# Side-chain recognition between a minibinder and a DUF2750 protein

The target is a DUF2750 domain-containing protein.

Target sequence: MPFSRLERVAANKVRDAAFFPRVAEQGRCFTWGTDEGITPWEDRNGDTLLPFWPDEVSASSENQDDVEPGEKVLERPLDELGGSLRRWVDADVGIAVHPVDGNIAGTYSVREFATRLLHAVPADQRDSAQWVKDLAALARVLP

Starting minibinder sequence: MRWDYRRGRFRVRLVLQSNGRFAAAVFREPTEATRLLPVRKNGLVEVSDLSLEEVLAVIEREVSR

Every structure and every change in binding described here is a prediction, not a measurement.

## The binder's long loop and sheet face

Trial 1 makes the binder mutations R40G+G43A, and the predicted verdict is strongly destabilizing for binding. In the starting design, binder R40 and G43 lie in the long loop between strands 3 and 4, pairing their backbones with target E42 and P40, respectively. The arginine also forms a salt bridge with target E42 and a hydrogen bond to the backbone of target D43. The variant cannot be placed reliably on the target. Glycine removes a charge and alanine restricts the backbone, so either could be responsible. The starting design remains the template, the best design so far, on which each new trial is built.

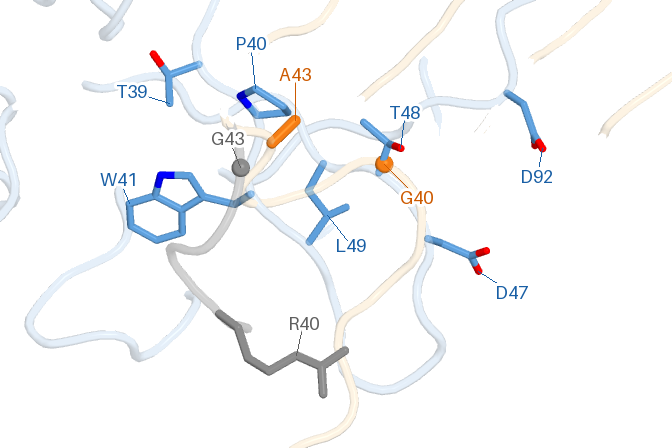
R40G+G43A is overlaid on the template's pose near target T39, P40 and W41, with old side chains in gray, new ones in orange and target residues in blue. The close-ups each come from a single predicted structure, whose polar contacts are dashed; the discussion ignores those that don't recur across predictions.

In trial 2, the binder with F27K is predicted to be a far weaker hit than the template. Binder F27, on strand 3, rests against target P40, E42 and T48. Lysine could in principle pair with that glutamate, yet no dependable complex emerges. The site appears to value a broad nonpolar surface over a complementary charge.

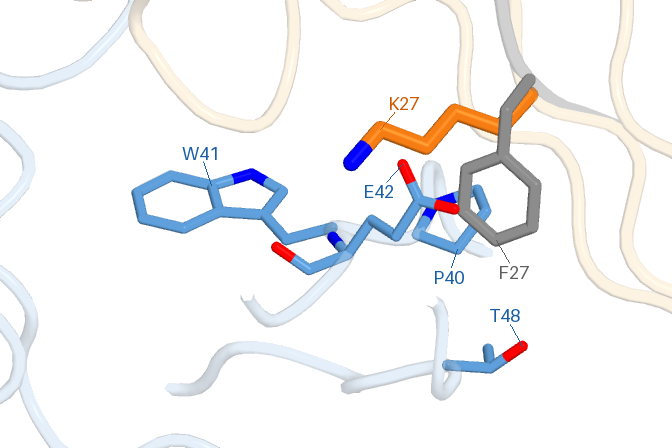
F27K is overlaid on the template's pose beside target P40, W41, E42 and T48.

Trial 3, R13V, is computed to give much weaker binding. From strand 2, binder R13 reaches the backbone of target G46 and lies along target D47, forming a salt bridge with it. Valine suits a strand but has neither the reach nor the charge for these contacts, which may explain why the variant's placement is uncertain.

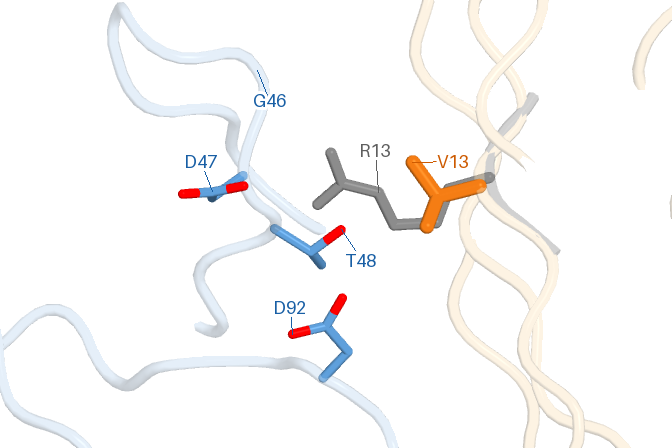
R13V is superimposed on the template's pose near target G46, D47, T48 and D92.

Trial 4 evaluates R2H+S18A, and the predicted verdict is highly detrimental. Binder R2, on strand 1, forms salt bridges with target D47 and D92, while binder S18 hydrogen-bonds to target D90 from a loop. Histidine is shorter than arginine and mostly uncharged, and alanine has no hydroxyl. No reliable binding mode is found, and the two effects cannot be separated.

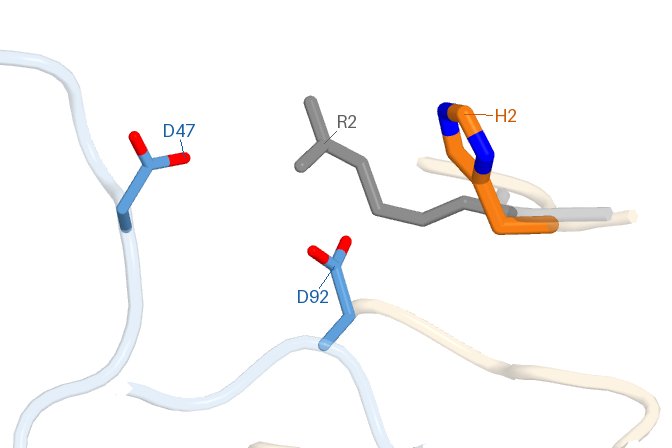
R2H is overlaid on the template's pose beside target D47 and D92.

## The binder's loop around position 39

Trial 5 introduces V39S+S48A, and the predicted verdict is stabilizing for binding. Binder V39 sits against target W41 and I104. Serine keeps the isoleucine contact and makes hydrogen bonds with target Q64 and G102. On strand 4, binder S48 only grazes target W88 and A91, whereas alanine settles against target R87.

Elsewhere, binder R28 gains a salt bridge with target D66 and the backbone of binder L36 bonds to target R44, while binder R2 loses its bridge with target D47. With changes so dispersed, this trial credits neither mutation alone. Both enter the template.

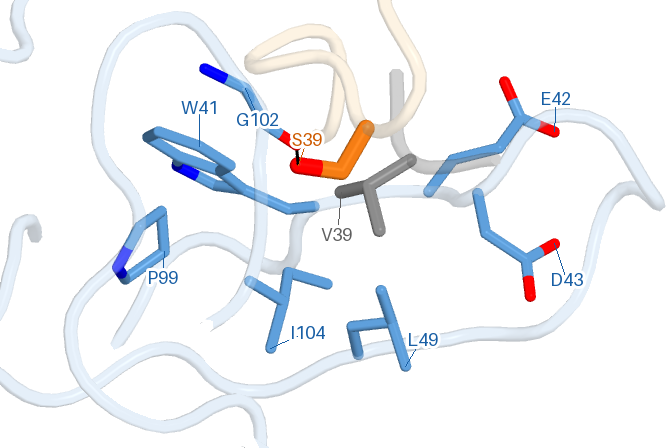
V39S is shown with target W41, L49, G102 and I104.

In trial 6, the binder with L36W+K41L is modelled as a far weaker hit than the template. Tryptophan keeps the backbone hydrogen bond from binder position 36 to target R44. Binder K41, however, lies against target W32, W41, N63 and Q64 and forms a salt bridge with target E71, while leucine contacts only target D66. Lysine offers both a hydrocarbon stem and a charged tip, and its loss is the likelier cause, though the tryptophan is not tested alone.

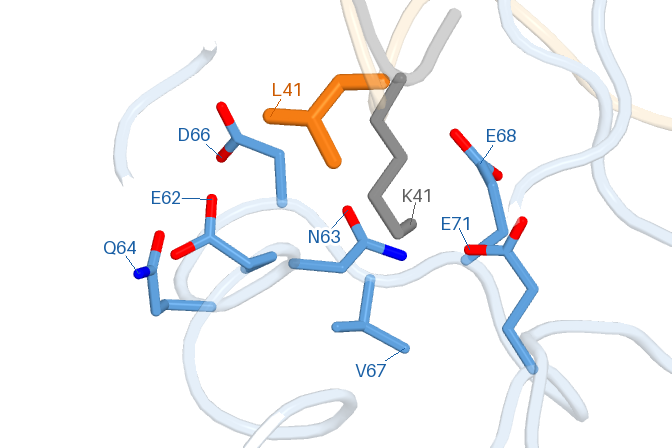
K41L is shown with target E62, N63, Q64, D66 and E71.

Trial 7, F27Y+L37K, is computed to give much weaker binding. Tyrosine adds a hydroxyl to the ring that covers target P40, E42 and T48, and lysine puts a charge where binder L37 leans on target Q64. Burying an unpartnered hydroxyl could be costly, but without a trustworthy model of the complex the cause stays open.

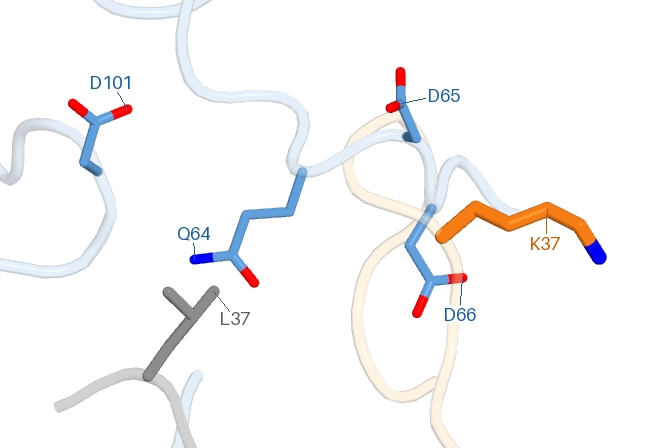
L37K is overlaid on the template's pose near target Q64, D65, D66 and D101.

Trial 8 evaluates L37P, with a predicted verdict of highly detrimental. The leucine's contact with target Q64 gives way to a glancing one with target R44, and the binder shifts on the target. Neighboring binder L36 loses its backbone hydrogen bond to target R44, and binder R28 loses its bridge with target D66. Proline's constrained backbone probably reshapes the loop, so that the effect spreads beyond one side chain.

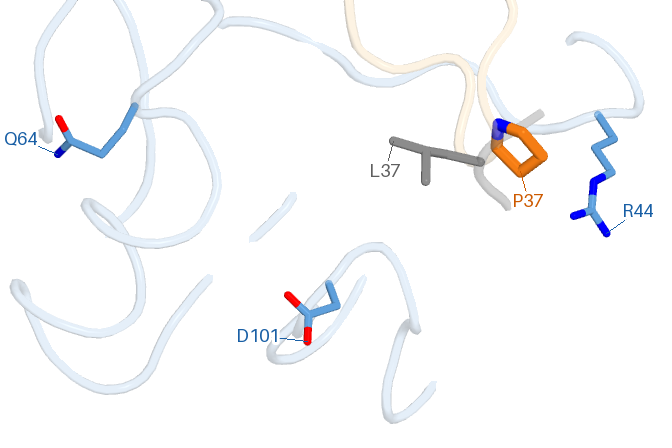
L37P is shown with target R44, Q64 and D101.

Trial 9 introduces L16R+S39V, and the predicted verdict is stabilizing for binding. The restored valine at binder position 39 nestles among target W41, L49, G102 and I104 while keeping the backbone hydrogen bonds to target Q64 and G102. Those bonds evidently do not require serine. Binder position 16, on strand 2, has no persistent target contact as either leucine or arginine.

Fuller nonpolar packing is a plausible reason for the gain, although an indirect effect of the arginine cannot be excluded. The variant becomes the template, which now differs from the start by L16R and S48A.

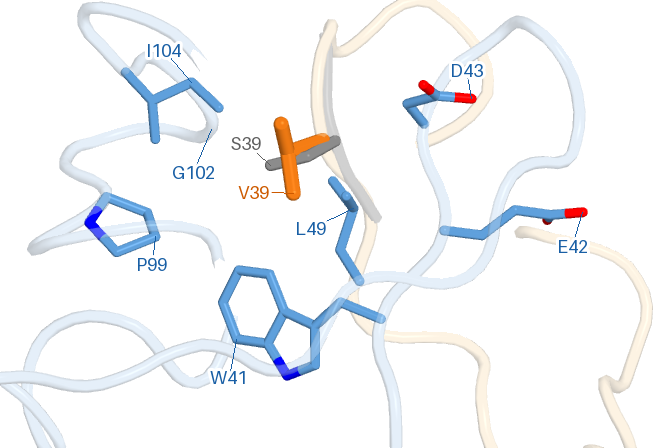
S39V is shown with target W41, L49, G102 and I104.

## The binder's strands and helix

In trial 10, the binder with R2M+E46Q is predicted to be a far weaker hit than the template. Methionine cannot reproduce the salt bridges from binder R2 to target D47 and D92. On strand 4, binder E46 lies against target P40, L50 and W88 and hydrogen-bonds to the tryptophan; glutamine is similar in size but neutral. The variant finds no convincing position. As in trial 4, suspicion falls on the loss of binder R2, but again a second mutation accompanies it.

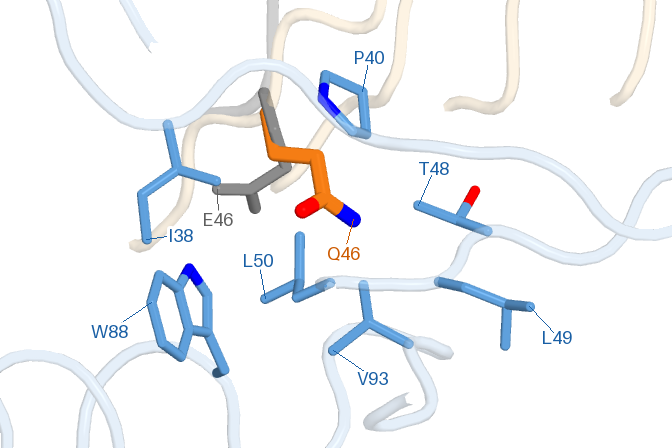
E46Q is superimposed on the template's pose among target P40, L50, W88 and V93.

Trial 11, R13E+V45F, is computed to give much weaker binding. Binder R13 hydrogen-bonds to target G46 and T48 and pairs with target D47, which a glutamate would be expected to repel. Binder V45 only skims target I38 and P40, and whether phenylalanine fits there is unclear because the complex is poorly defined. Given trial 3, losing the arginine could suffice to explain the outcome.

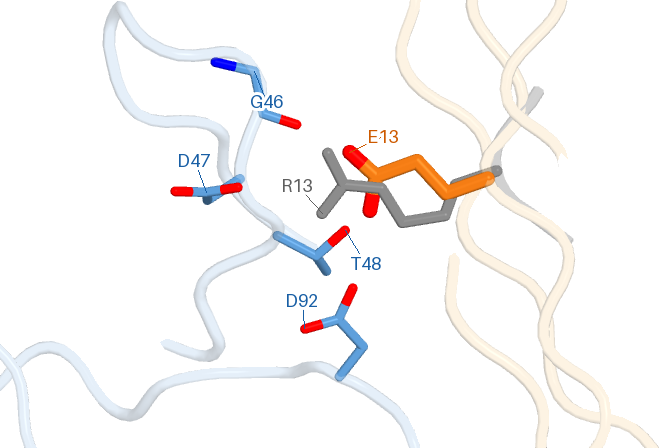
R13E is overlaid on the template's pose near target G46, D47, T48 and D92.

Trial 12 evaluates E62D, and the predicted verdict is highly detrimental. Binder E62 sits in the helix, close to the like charge of target E36. Aspartate keeps that charge on a shorter side chain, and the variant has no dependable placement. The contacts do not explain so large an effect; aspartate's lower helix propensity is one possibility.

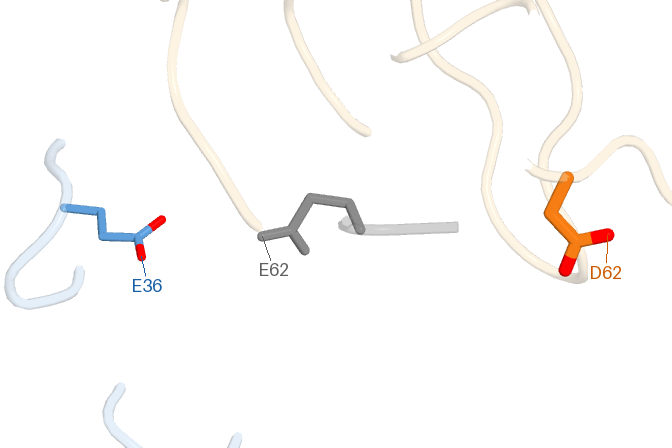
The binder mutation E62D is overlaid on the template's pose beside target E36.

Trial 13 introduces K41R+L44E, and the predicted verdict is strongly destabilizing for binding. Arginine preserves the charge of binder K41 but brings a broader tip to its site among target W32, W41, N63 and Q64. Binder L44 touches target E68, so glutamate there could set two acids side by side. Either crowding or repulsion might be at work, and the modelled complex is too uncertain to distinguish them.

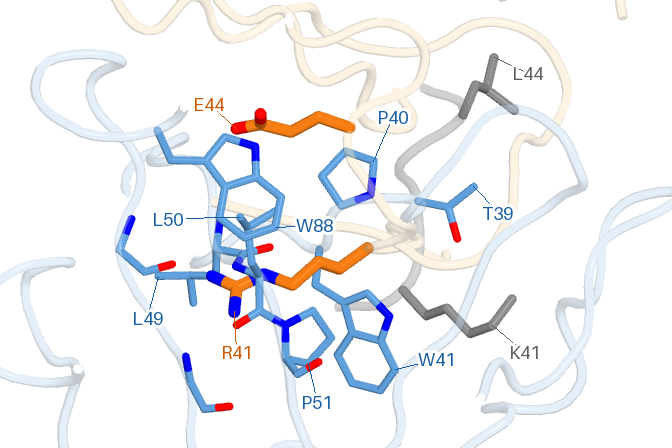
K41R+L44E is overlaid on the template's pose near target T39, P40, W41 and L50.

## The surface around target P40

In trial 14, the binder with A25L+F27L is modelled as a far weaker hit than the template. Both positions lie on strand 3 and face target P40 and T48, with binder A25 making only light contact. The mutations enlarge the small residue and shrink the large one, and no reliable arrangement results. Redistributing nonpolar bulk apparently fails to reproduce the original fit, though either leucine could be the cause.

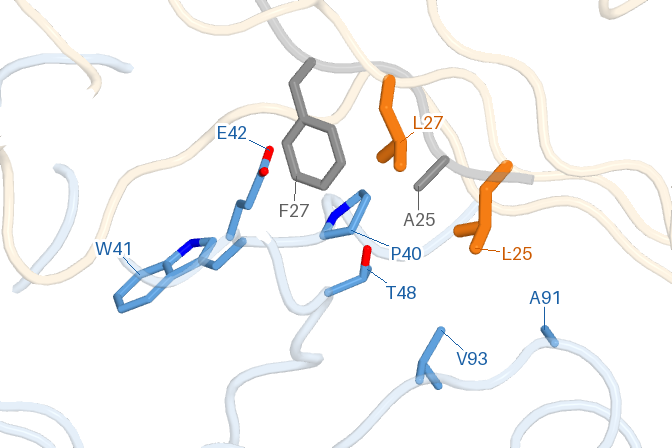
A25L+F27L is shown with target P40, E42, T48 and V93.

Trial 15, E46F, is computed to give tighter binding to the target. Binder E46 holds a charge in the largely nonpolar surroundings of target P40, L50 and W88. Phenylalanine gives up the hydrogen bond to the tryptophan but keeps these neighbors, extends to target A91 and V93, and pairs its backbone with target I38. Elsewhere, binder K41 gains a salt bridge with target E62, while binder R28 loses one with target D66.

This gain belongs to a single mutation. The ring probably fills the hydrophobic patch better while avoiding the cost of stripping water from a carboxylate. E46F joins the template.

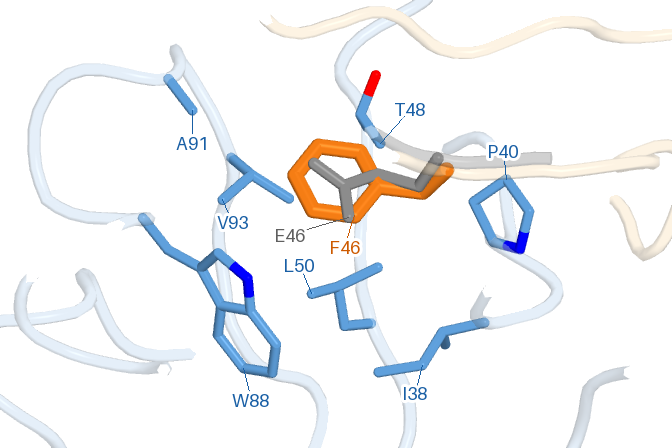
E46F is shown among target I38, P40, L50, W88, A91 and V93.

Trial 16 evaluates F27N, and the predicted verdict is detrimental. Asparagine only brushes target P40 and E42 and no longer reaches target T48, which also loses its hydrogen bond from binder R13. A small polar group seems unable to cover this surface as the ring does, in keeping with the other replacements of binder F27.

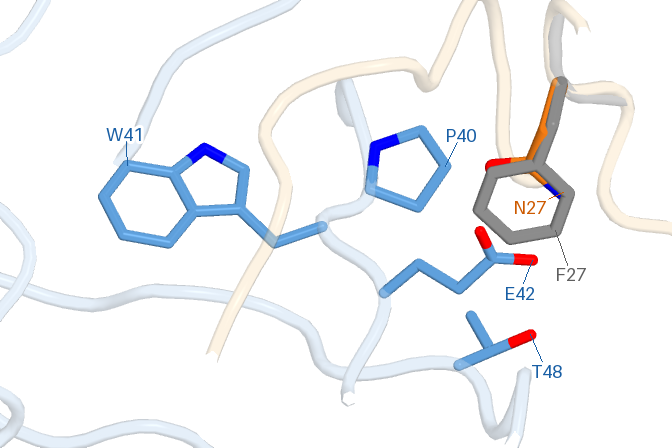
F27N is shown with target P40, W41, E42 and T48.

Trial 17 introduces N42K+L44F, and the predicted verdict is destabilizing for binding. Binder N42 hydrogen-bonds to target E42, whereas lysine turns to target T39, N63 and D66 and pairs with target E71. At binder position 44, phenylalanine exchanges faint contacts with target T39 and P40 for contact with target E68. Meanwhile, binder P38 and R40 lose hydrogen bonds to the backbone of target R44 and D43, respectively. The new contacts may come at the expense of the loop's alignment, and the template is unchanged.

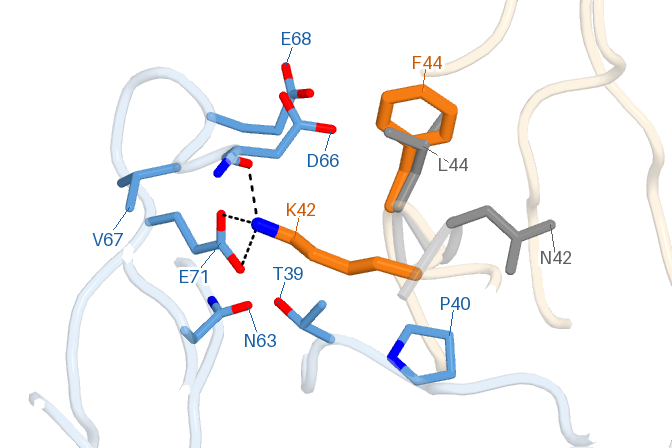
N42K+L44F is shown with target T39, N63, D66, E68 and E71.

## The interface as a whole

The best design carries L16R+E46F+S48A. It is predicted to bind far better than the starting design, and its interface is modelled with confidence.

Final minibinder sequence: MRWDYRRGRFRVRLVRQSNGRFAAAVFREPTEATRLLPVRKNGLVFVADLSLEEVLAVIEREVSR

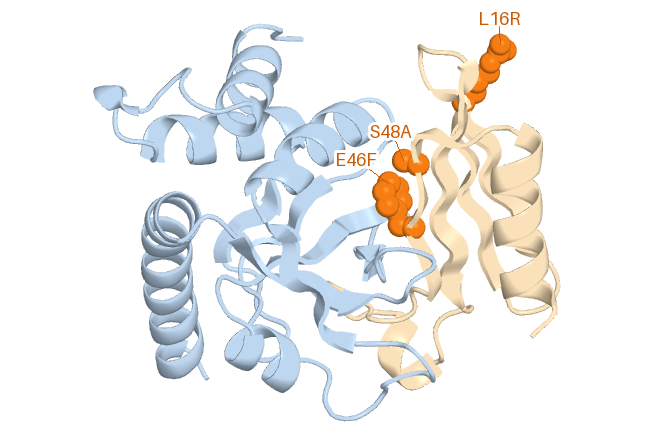
The final complex is shown with the target in pale blue, the binder in pale orange and the side chains of L16R, E46F and S48A as orange spheres.

The predictions favor a binder that covers the surface around target P40 with nonpolar rings. Single mutations support phenylalanine at binder position 27, facing target T48, and at position 46, facing target L50, W88 and V93. They also support arginine at binder position 13, beside target G46 and D47. The case for binder R2, near target D92, rests on paired mutations, and the individual contributions of L16R and S48A remain unresolved.

The predictions also favor a long binder loop whose backbone runs along target residues 40 to 44. In the best design, binder V39 supplies nonpolar packing, R40 and K41 meet acidic partners, N42 adds a hydrogen bond and G43 pairs with the target backbone, although none is tested alone.

The changes to avoid in the binder are polar or charged replacements of F27, removal of the positive charges that face the target's acids, proline at position 37 and aspartate at position 62. A substitution that looks conservative, or that adds contacts while disturbing the loop's backbone pairing, can still weaken predicted binding.